Side-chain variation in a nanobody designed against an Actinomycetota protein

The target is a pyridoxamine 5'-phosphate oxidase N-terminal domain-containing protein from Actinomycetota, with the sequence: MAIADEQFISFTTFRRSGEAVATPTWVVAVSDGRVGFWTAMDTGKTKRLAHTPRVLLQPSDRRGKVKDSTTPVEGTAEMVRSGALFDEVQGRVREKYGFMTKVTKVLSTLGPQGRKGLTYADTVVLVRLAEQAG

The starting nanobody, numbered sequentially along its chain like the target, is: QLQLVESGGGLVQAGGSMRLSCAASGTISDYIMGWHRQAPGKQRELVAKIFRDRTEYDDSVKGRFTISRDNTKNTVYLQMNSLKVEDTAVYYCAAEPTNMPGIPYWGQGTQVTVSS

Computed backbone of the complex, before any changes:
Amino acid sequence: MAIADEQFISFTTFRRSGEAVATPTWVVAVSDGRVGFWTAMDTGKTKRLAHTPRVLLQPSDRRGKVKDSTTPVEGTAEMVRSGALFDEVQGRVREKYGFMTKVTKVLSTLGPQGRKGLTYADTVVLVRLAEQAG
Amino acid sequence: QLQLVESGGGLVQAGGSMRLSCAASGTISDYIMGWHRQAPGKQRELVAKIFRDRTEYDDSVKGRFTISRDNTKNTVYLQMNSLKVEDTAVYYCAAEPTNMPGIPYWGQGTQVTVSS
């Protein structure tokens, strides 16, 4: 199963020391052949990506427990905060996961509509997977 | 992998105070932390949420409850003052990754009972 077809992935970024830090995330296909997801700027993962763009992606459950019989896929990440690819990923995440973003009052007040002044979905991570050479 | 354990619930007289704690198994700075409650026969409802230095409260508790966090202890608190019988519920700590809004991790809950 392709990474973009997964509901959840374990997304690994690296500290300057080389220490790996894995967190669960959503994932969507991007029209340029990459995969993507949204997040907040100034989190641990975005700070690590600012200095180290190498990442690992692995199928997981919603808590980040990796699926049996899978292996991590290497990738190179970049972050965008506006423009066509930002808007595309925002739209694709809402399409794929939209029902989850409407579940509680917490979600409705901090939801993806807040990108116009939002504090937690203001950044898109785009990842070129090593297995997507072409 | 973030695990949440609530504590501090119990029986309290109306007008009294109580502080709930939520200990997390890891770093909480990247999460939207919150407290929800579920009274018997009702749906679980938001009480308070905190992300970084911003807080929000349900109107029914505003002015009486205060959410706070201690990132060095990976702990979130709910200070409940001027308690009313209608605050009786199971209180749940919630952690929501900023990259997956709508998918909170829940603790197991702690019972708060306010007697008149």

All structures and changes in binding described here are computed predictions, not measurements.

The first candidate carries Y105H in CDR3, and its interaction with the target is predicted to be preserved. Tyr105 lies against target Arg62 and Arg63 and hydrogen-bonds to the Arg62 backbone. The smaller histidine touches only Arg63 and hydrogen-bonds there instead, apparently an even exchange. The starting design remains the parent, the best design so far, against which the next candidate is judged.

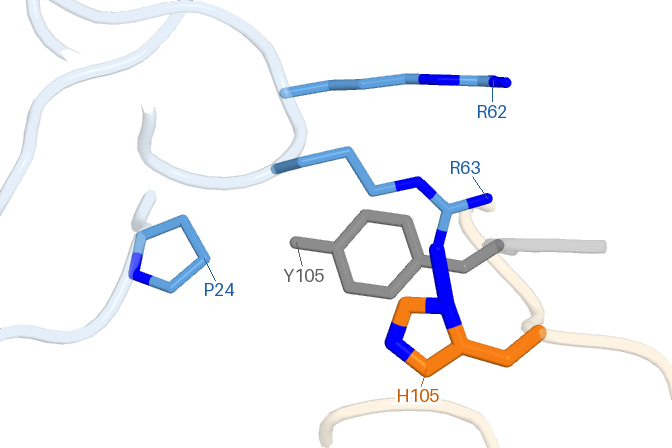
Y105H beside target Pro24, Arg62 and Arg63, with the old side chain in gray, the new one in orange and target residues in blue. Here and below, any dashes link polar atoms that lie close in one sampled model; the text follows the consensus of the predictions, so the two can differ.

Predicted binding with P104S, also in CDR3, holds. The backbone hydrogen bond from position 104 to target Arg62 disappears, and binder Ile103 leaves target Trp26 and Arg62. A new salt bridge between binder Asp30 and target Lys45 may compensate. The edit is not kept.

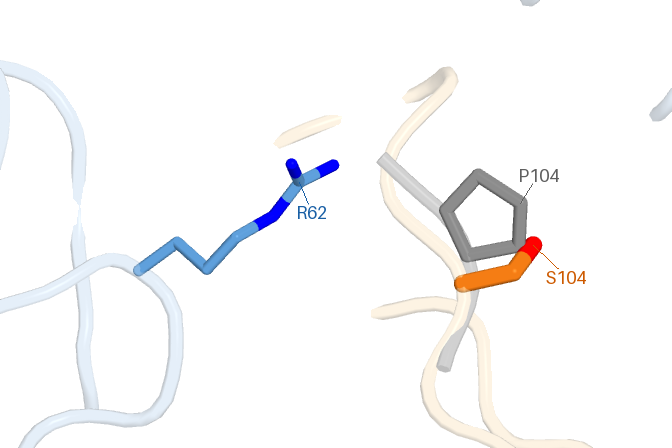
P104S beside target Arg62.

Applied together, G102M and P104E are predicted to be neutral for binding. Binder Gly102 only grazes target Met100, whereas methionine makes nonpolar contact with both that residue and target Val103. Glu104 gives up the backbone bond to target Arg62 and scarcely reaches Arg63. The pose also shifts, and the effects of the two edits cannot be separated. The parent stands.

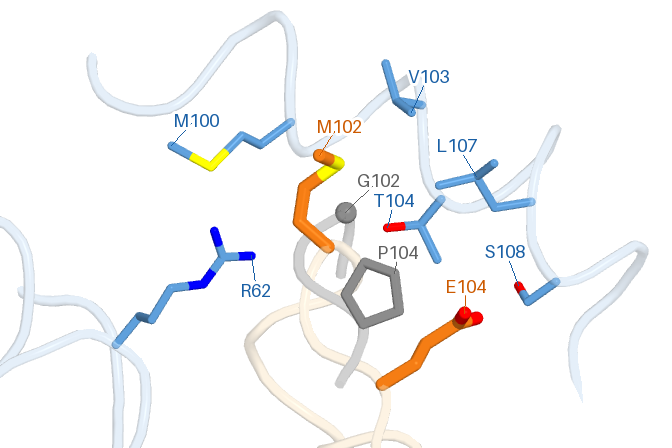
G102M and P104E with target Arg62, Met100, Val103 and nearby residues.

For Y105W, modelled binding persists essentially unchanged relative to the parent. Tryptophan retains none of the tyrosine's contacts with target Arg62 and Arg63 and finds no lasting replacement, which suggests that these contacts contribute little in this design. Tyr105 stays.

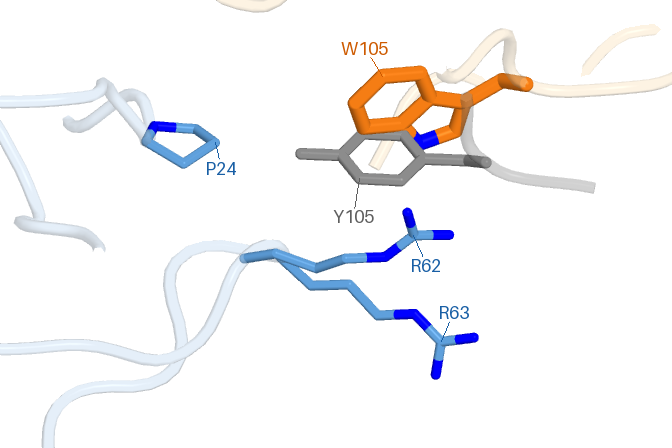
Y105W beside target Pro24, Arg62 and Arg63.

In the T98D variant, the predicted interaction with the target is strengthened. Thr98, in CDR3, rests against target Ala40 and Tyr120. Aspartate stays against Ala40 and adds hydrogen bonds to its backbone and to target Thr39, along with a salt bridge to target Lys45. A carboxylate seems well suited to this cluster of hydrogen-bond donors beside a positive charge. Binder Asp30 also moves from target Thr43 toward Thr23, Gly44 and the Lys45 backbone. This candidate becomes the parent.

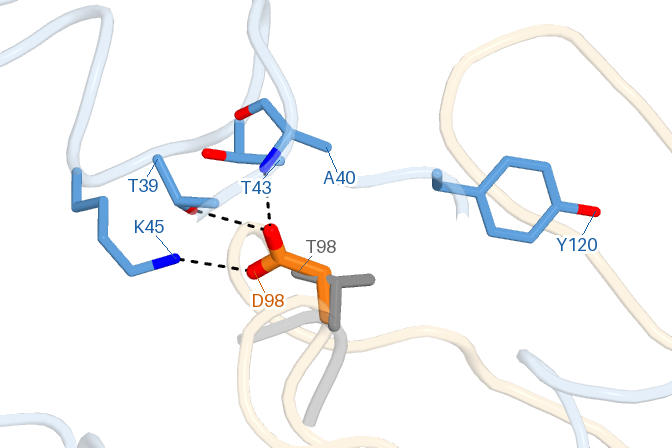
T98D among target Thr39, Ala40, Thr43, Lys45 and Tyr120.

Computed binding with S29D in CDR1 and N99S in CDR3 improves. Asp29 keeps the serine's main-chain hydrogen bond to target Gly44 and adds a salt bridge to Arg48 in the same helical stretch. Ser99 trades the asparagine's hydrogen bond to target Thr25 for one to the Pro24 backbone, while its own backbone stays bonded to target Trp38. Elsewhere, contacts with target Leu107 are lost. The added charge pair, the smaller residue at 99 or both could account for the gain, and both edits are carried forward.

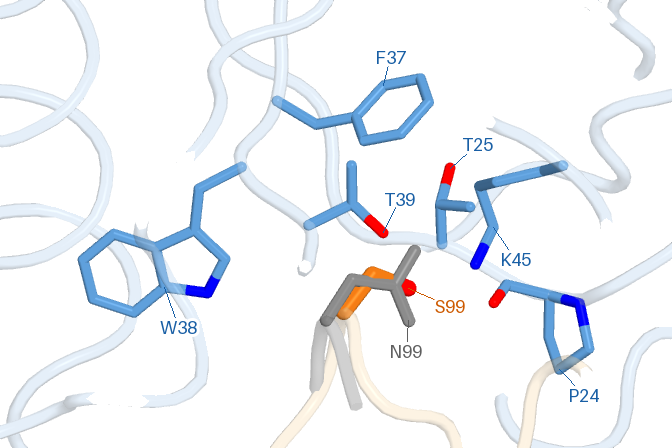
N99S with target Pro24, Thr25, Trp38, Thr39 and nearby residues.

Applied to this new parent, S99A is predicted to be beneficial for binding. Removing the hydroxyl costs the hydrogen bond to target Pro24, but alanine still fits against target Thr25 and Thr39 and keeps the backbone bond to Trp38. A partly buried hydroxyl must shed water, and its hydrogen bond here may not repay that cost. New contacts from binder Lys49 and Glu56 to target Leu110 could also contribute. Ala99 is adopted.

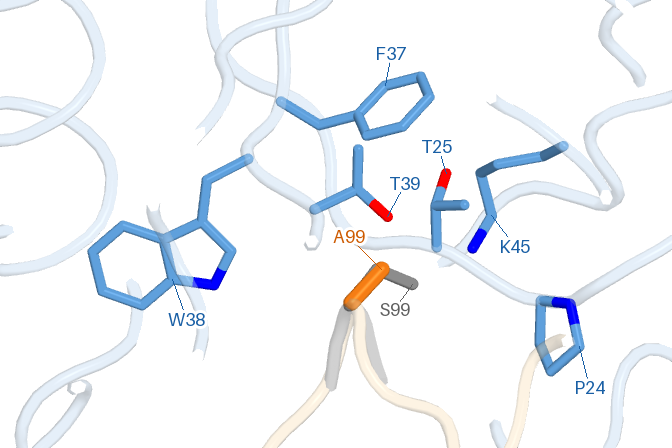
S99A with target Pro24, Thr25, Trp38, Thr39 and nearby residues.

For D30I in CDR1, predicted binding deteriorates sharply relative to the parent. Asp30 forms salt bridges with target Lys45 and Arg48 and hydrogen bonds with the backbone of Gly44 and Lys45. Isoleucine touches target Thr23, Gly44 and Lys45 just as aspartate does, but its side chain can make none of those polar bonds. Binder Asp29 also loses its main-chain bond to Gly44. Filling the space appears insufficient at this positively charged site, and Asp30 is retained.

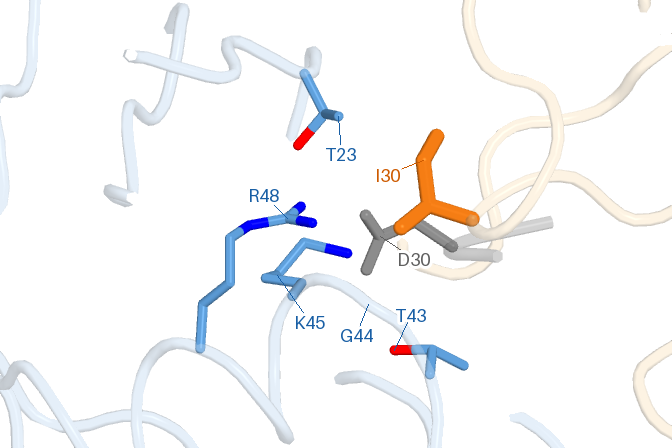
D30I among target Thr23, Thr43, Gly44, Lys45 and Arg48.

In the P104L variant, the modelled interaction with the target is strengthened. Neither the proline in this parent nor the leucine keeps a stable contact with the target, and binder Ile103 loses touch with target Trp26, so the contacts do not explain the gain. Replacing proline may let CDR3 settle differently, although serine brings no such benefit in the starting design. Leu104 passes into the parent.

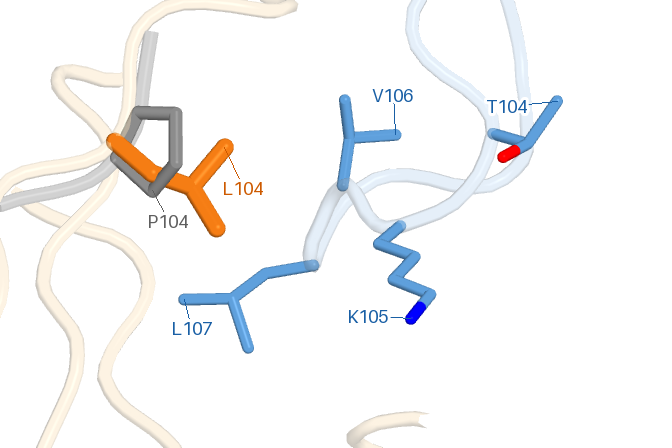
P104L with target Thr104, Lys105, Val106 and Leu107.

Binding with D98E and A99S, both in CDR3, is expected to hold. The longer Glu98 keeps the salt bridge to target Lys45 and the hydrogen bond to Thr39, and bonds to the Ala40 backbone in place of Thr43. Ser99 maintains the backbone bond to target Trp38 but leaves Thr25. Since serine fares worse than alanine in the earlier comparison, glutamate might be offsetting a loss, but it is not tested alone. Neither edit is kept.

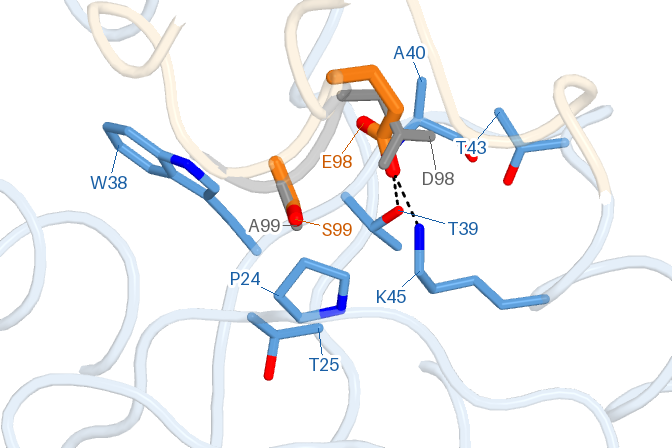
D98E and A99S with target Thr25, Trp38, Thr39, Ala40, Lys45 and nearby residues.

Introduced into CDR2, K49Y is predicted to be detrimental to binding. Lys49 lies along target Leu107 and hydrogen-bonds to its backbone. Tyrosine instead meets target Pro112 and bonds to Tyr120, while the pose shifts and binder Asp30 loses its close fit against target Lys45. The rigid ring may gain its new partners at the expense of the wider interface. The parent keeps Lys49.

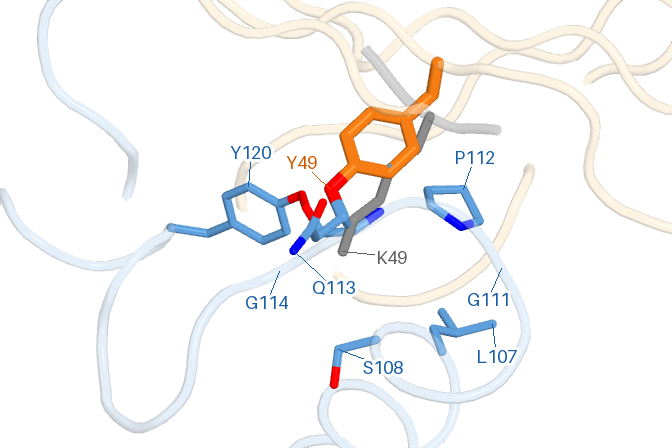
K49Y with target Leu107, Pro112, Tyr120 and nearby residues.

For I32V in CDR1, computed binding stays level with that of the parent. Both branched side chains touch the target's Tyr120, so the extra carbon of isoleucine seems dispensable. With no clear advantage, the edit is set aside.

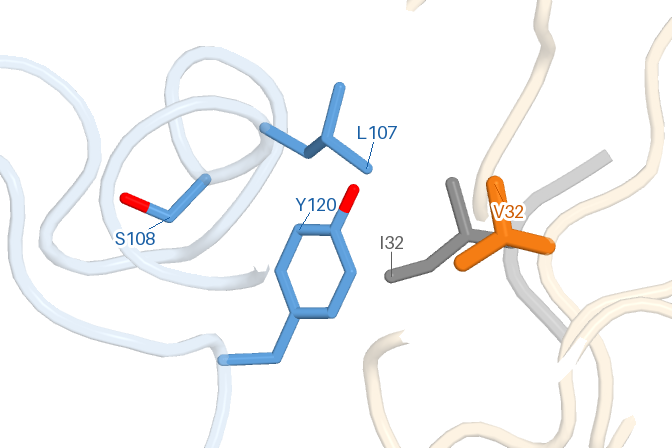
I32V beside target Leu107, Ser108 and Tyr120.

In the G102A variant, the predicted interaction with the target is greatly weakened. Like glycine, alanine only brushes the target, yet the pose shifts. Binder Pro101 leaves target Trp38, and binder Tyr105 loses its hydrogen bond to target Arg62. Glycine may permit a CDR3 conformation that this parent depends on. The requirement is unlikely to be absolute, because methionine at 102 is tolerated alongside P104E in the starting design.

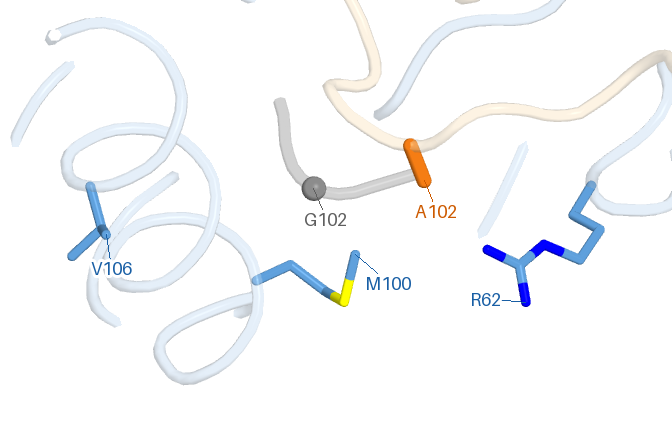
G102A beside target Arg62, Met100 and Val106.

Modelled binding with A99F worsens severely. Phenylalanine keeps the backbone bond to target Trp38 and the contact with Thr25, but leaves Thr39 and reaches across to Phe8, Pro24 and Trp26. The pose shifts, and binder Pro97 and Arg54 separate from target Pro24 and Leu118, respectively. The ring is probably too large for the space that alanine occupies, despite the broader surface it touches. Ala99 remains.

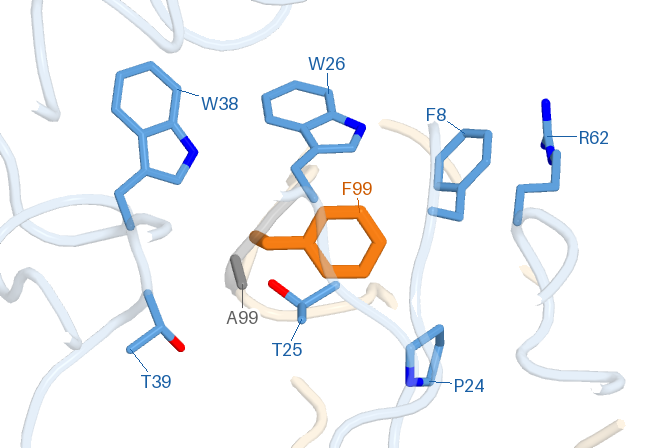
A99F with target Phe8, Pro24, Thr25, Trp26, Trp38 and Thr39.

Made together, R52N in CDR2 and I103Y in CDR3 are predicted to be detrimental to binding. Arg52 lies against target Asp42 and hydrogen-bonds to the Met41 backbone, whereas asparagine only bonds to the Asp42 backbone. Tyr103 keeps the isoleucine's contact with target Met100 and extends to Phe8, Trp26 and Arg62. Meanwhile, binder Asp98 loses contact with target Ala40, as does binder Pro101 with target Trp38. Either edit could be responsible for the decline, and neither is adopted.

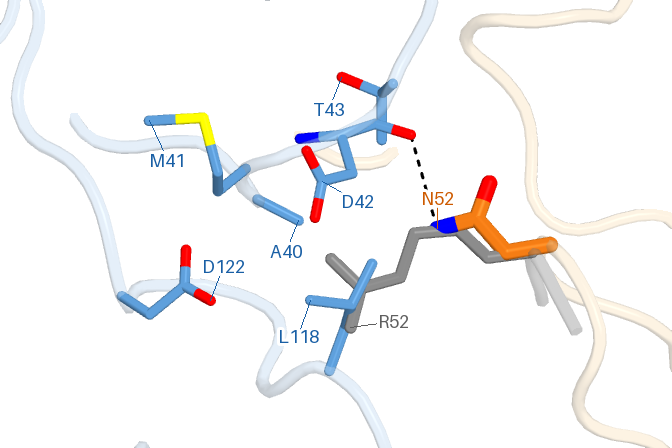
R52N with target Met41, Asp42 and nearby residues.

The best design overall is therefore the P104L candidate, which differs from the start by S29D, T98D, N99A and P104L and is predicted to bind far better. Its modelled interface is a confident one, and its sequence is: QLQLVESGGGLVQAGGSMRLSCAASGTIDDYIMGWHRQAPGKQRELVAKIFRDRTEYDDSVKGRFTISRDNTKNTVYLQMNSLKVEDTAVYYCAAEPDAMPGILYWGQGTQVTVSS

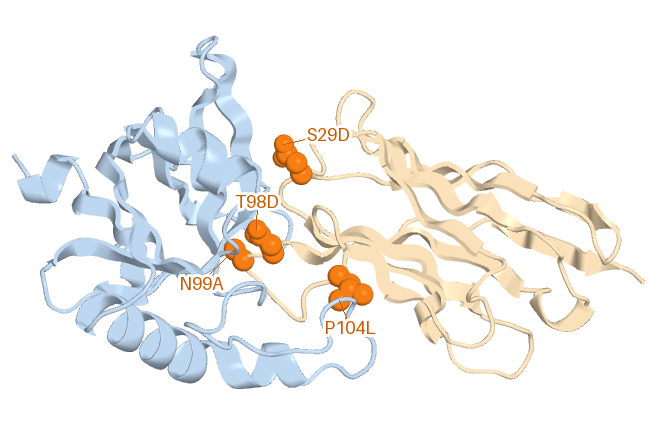
The final complex, with the target in pale blue, the binder in pale orange and the side chains that differ from the start as orange spheres.

The predictions favor a binder that presents acidic side chains to the target segment from Thr39 to Arg48. Binder Asp30 and Asp98 have the clearest support, each combining a salt bridge to target Lys45 with local hydrogen bonds. Asp29 and the alternative Glu98 fit the same pattern, though each is tested only with a second edit. Binder position 99 is best kept small, with alanine preferred against target Thr25 and Thr39. Beside it, binder Met100 and Pro101 cover the aromatic target residues Phe8, Trp26 and Trp38, a role seen in the models but not tested by an edit.

The predictions also favor leucine at binder position 104, for reasons the contacts leave open, and keeping Lys49 and Gly102 in the final design. Binder positions 32 and 105 tolerate the similar side chains tried there. The changes to avoid are a hydrophobic replacement for Asp30, a bulky ring at 99, alanine at 102, tyrosine at 49, and R52N combined with I103Y. Added surface contact appears to be worth less against this target than well-placed negative charge and a close fit of CDR3.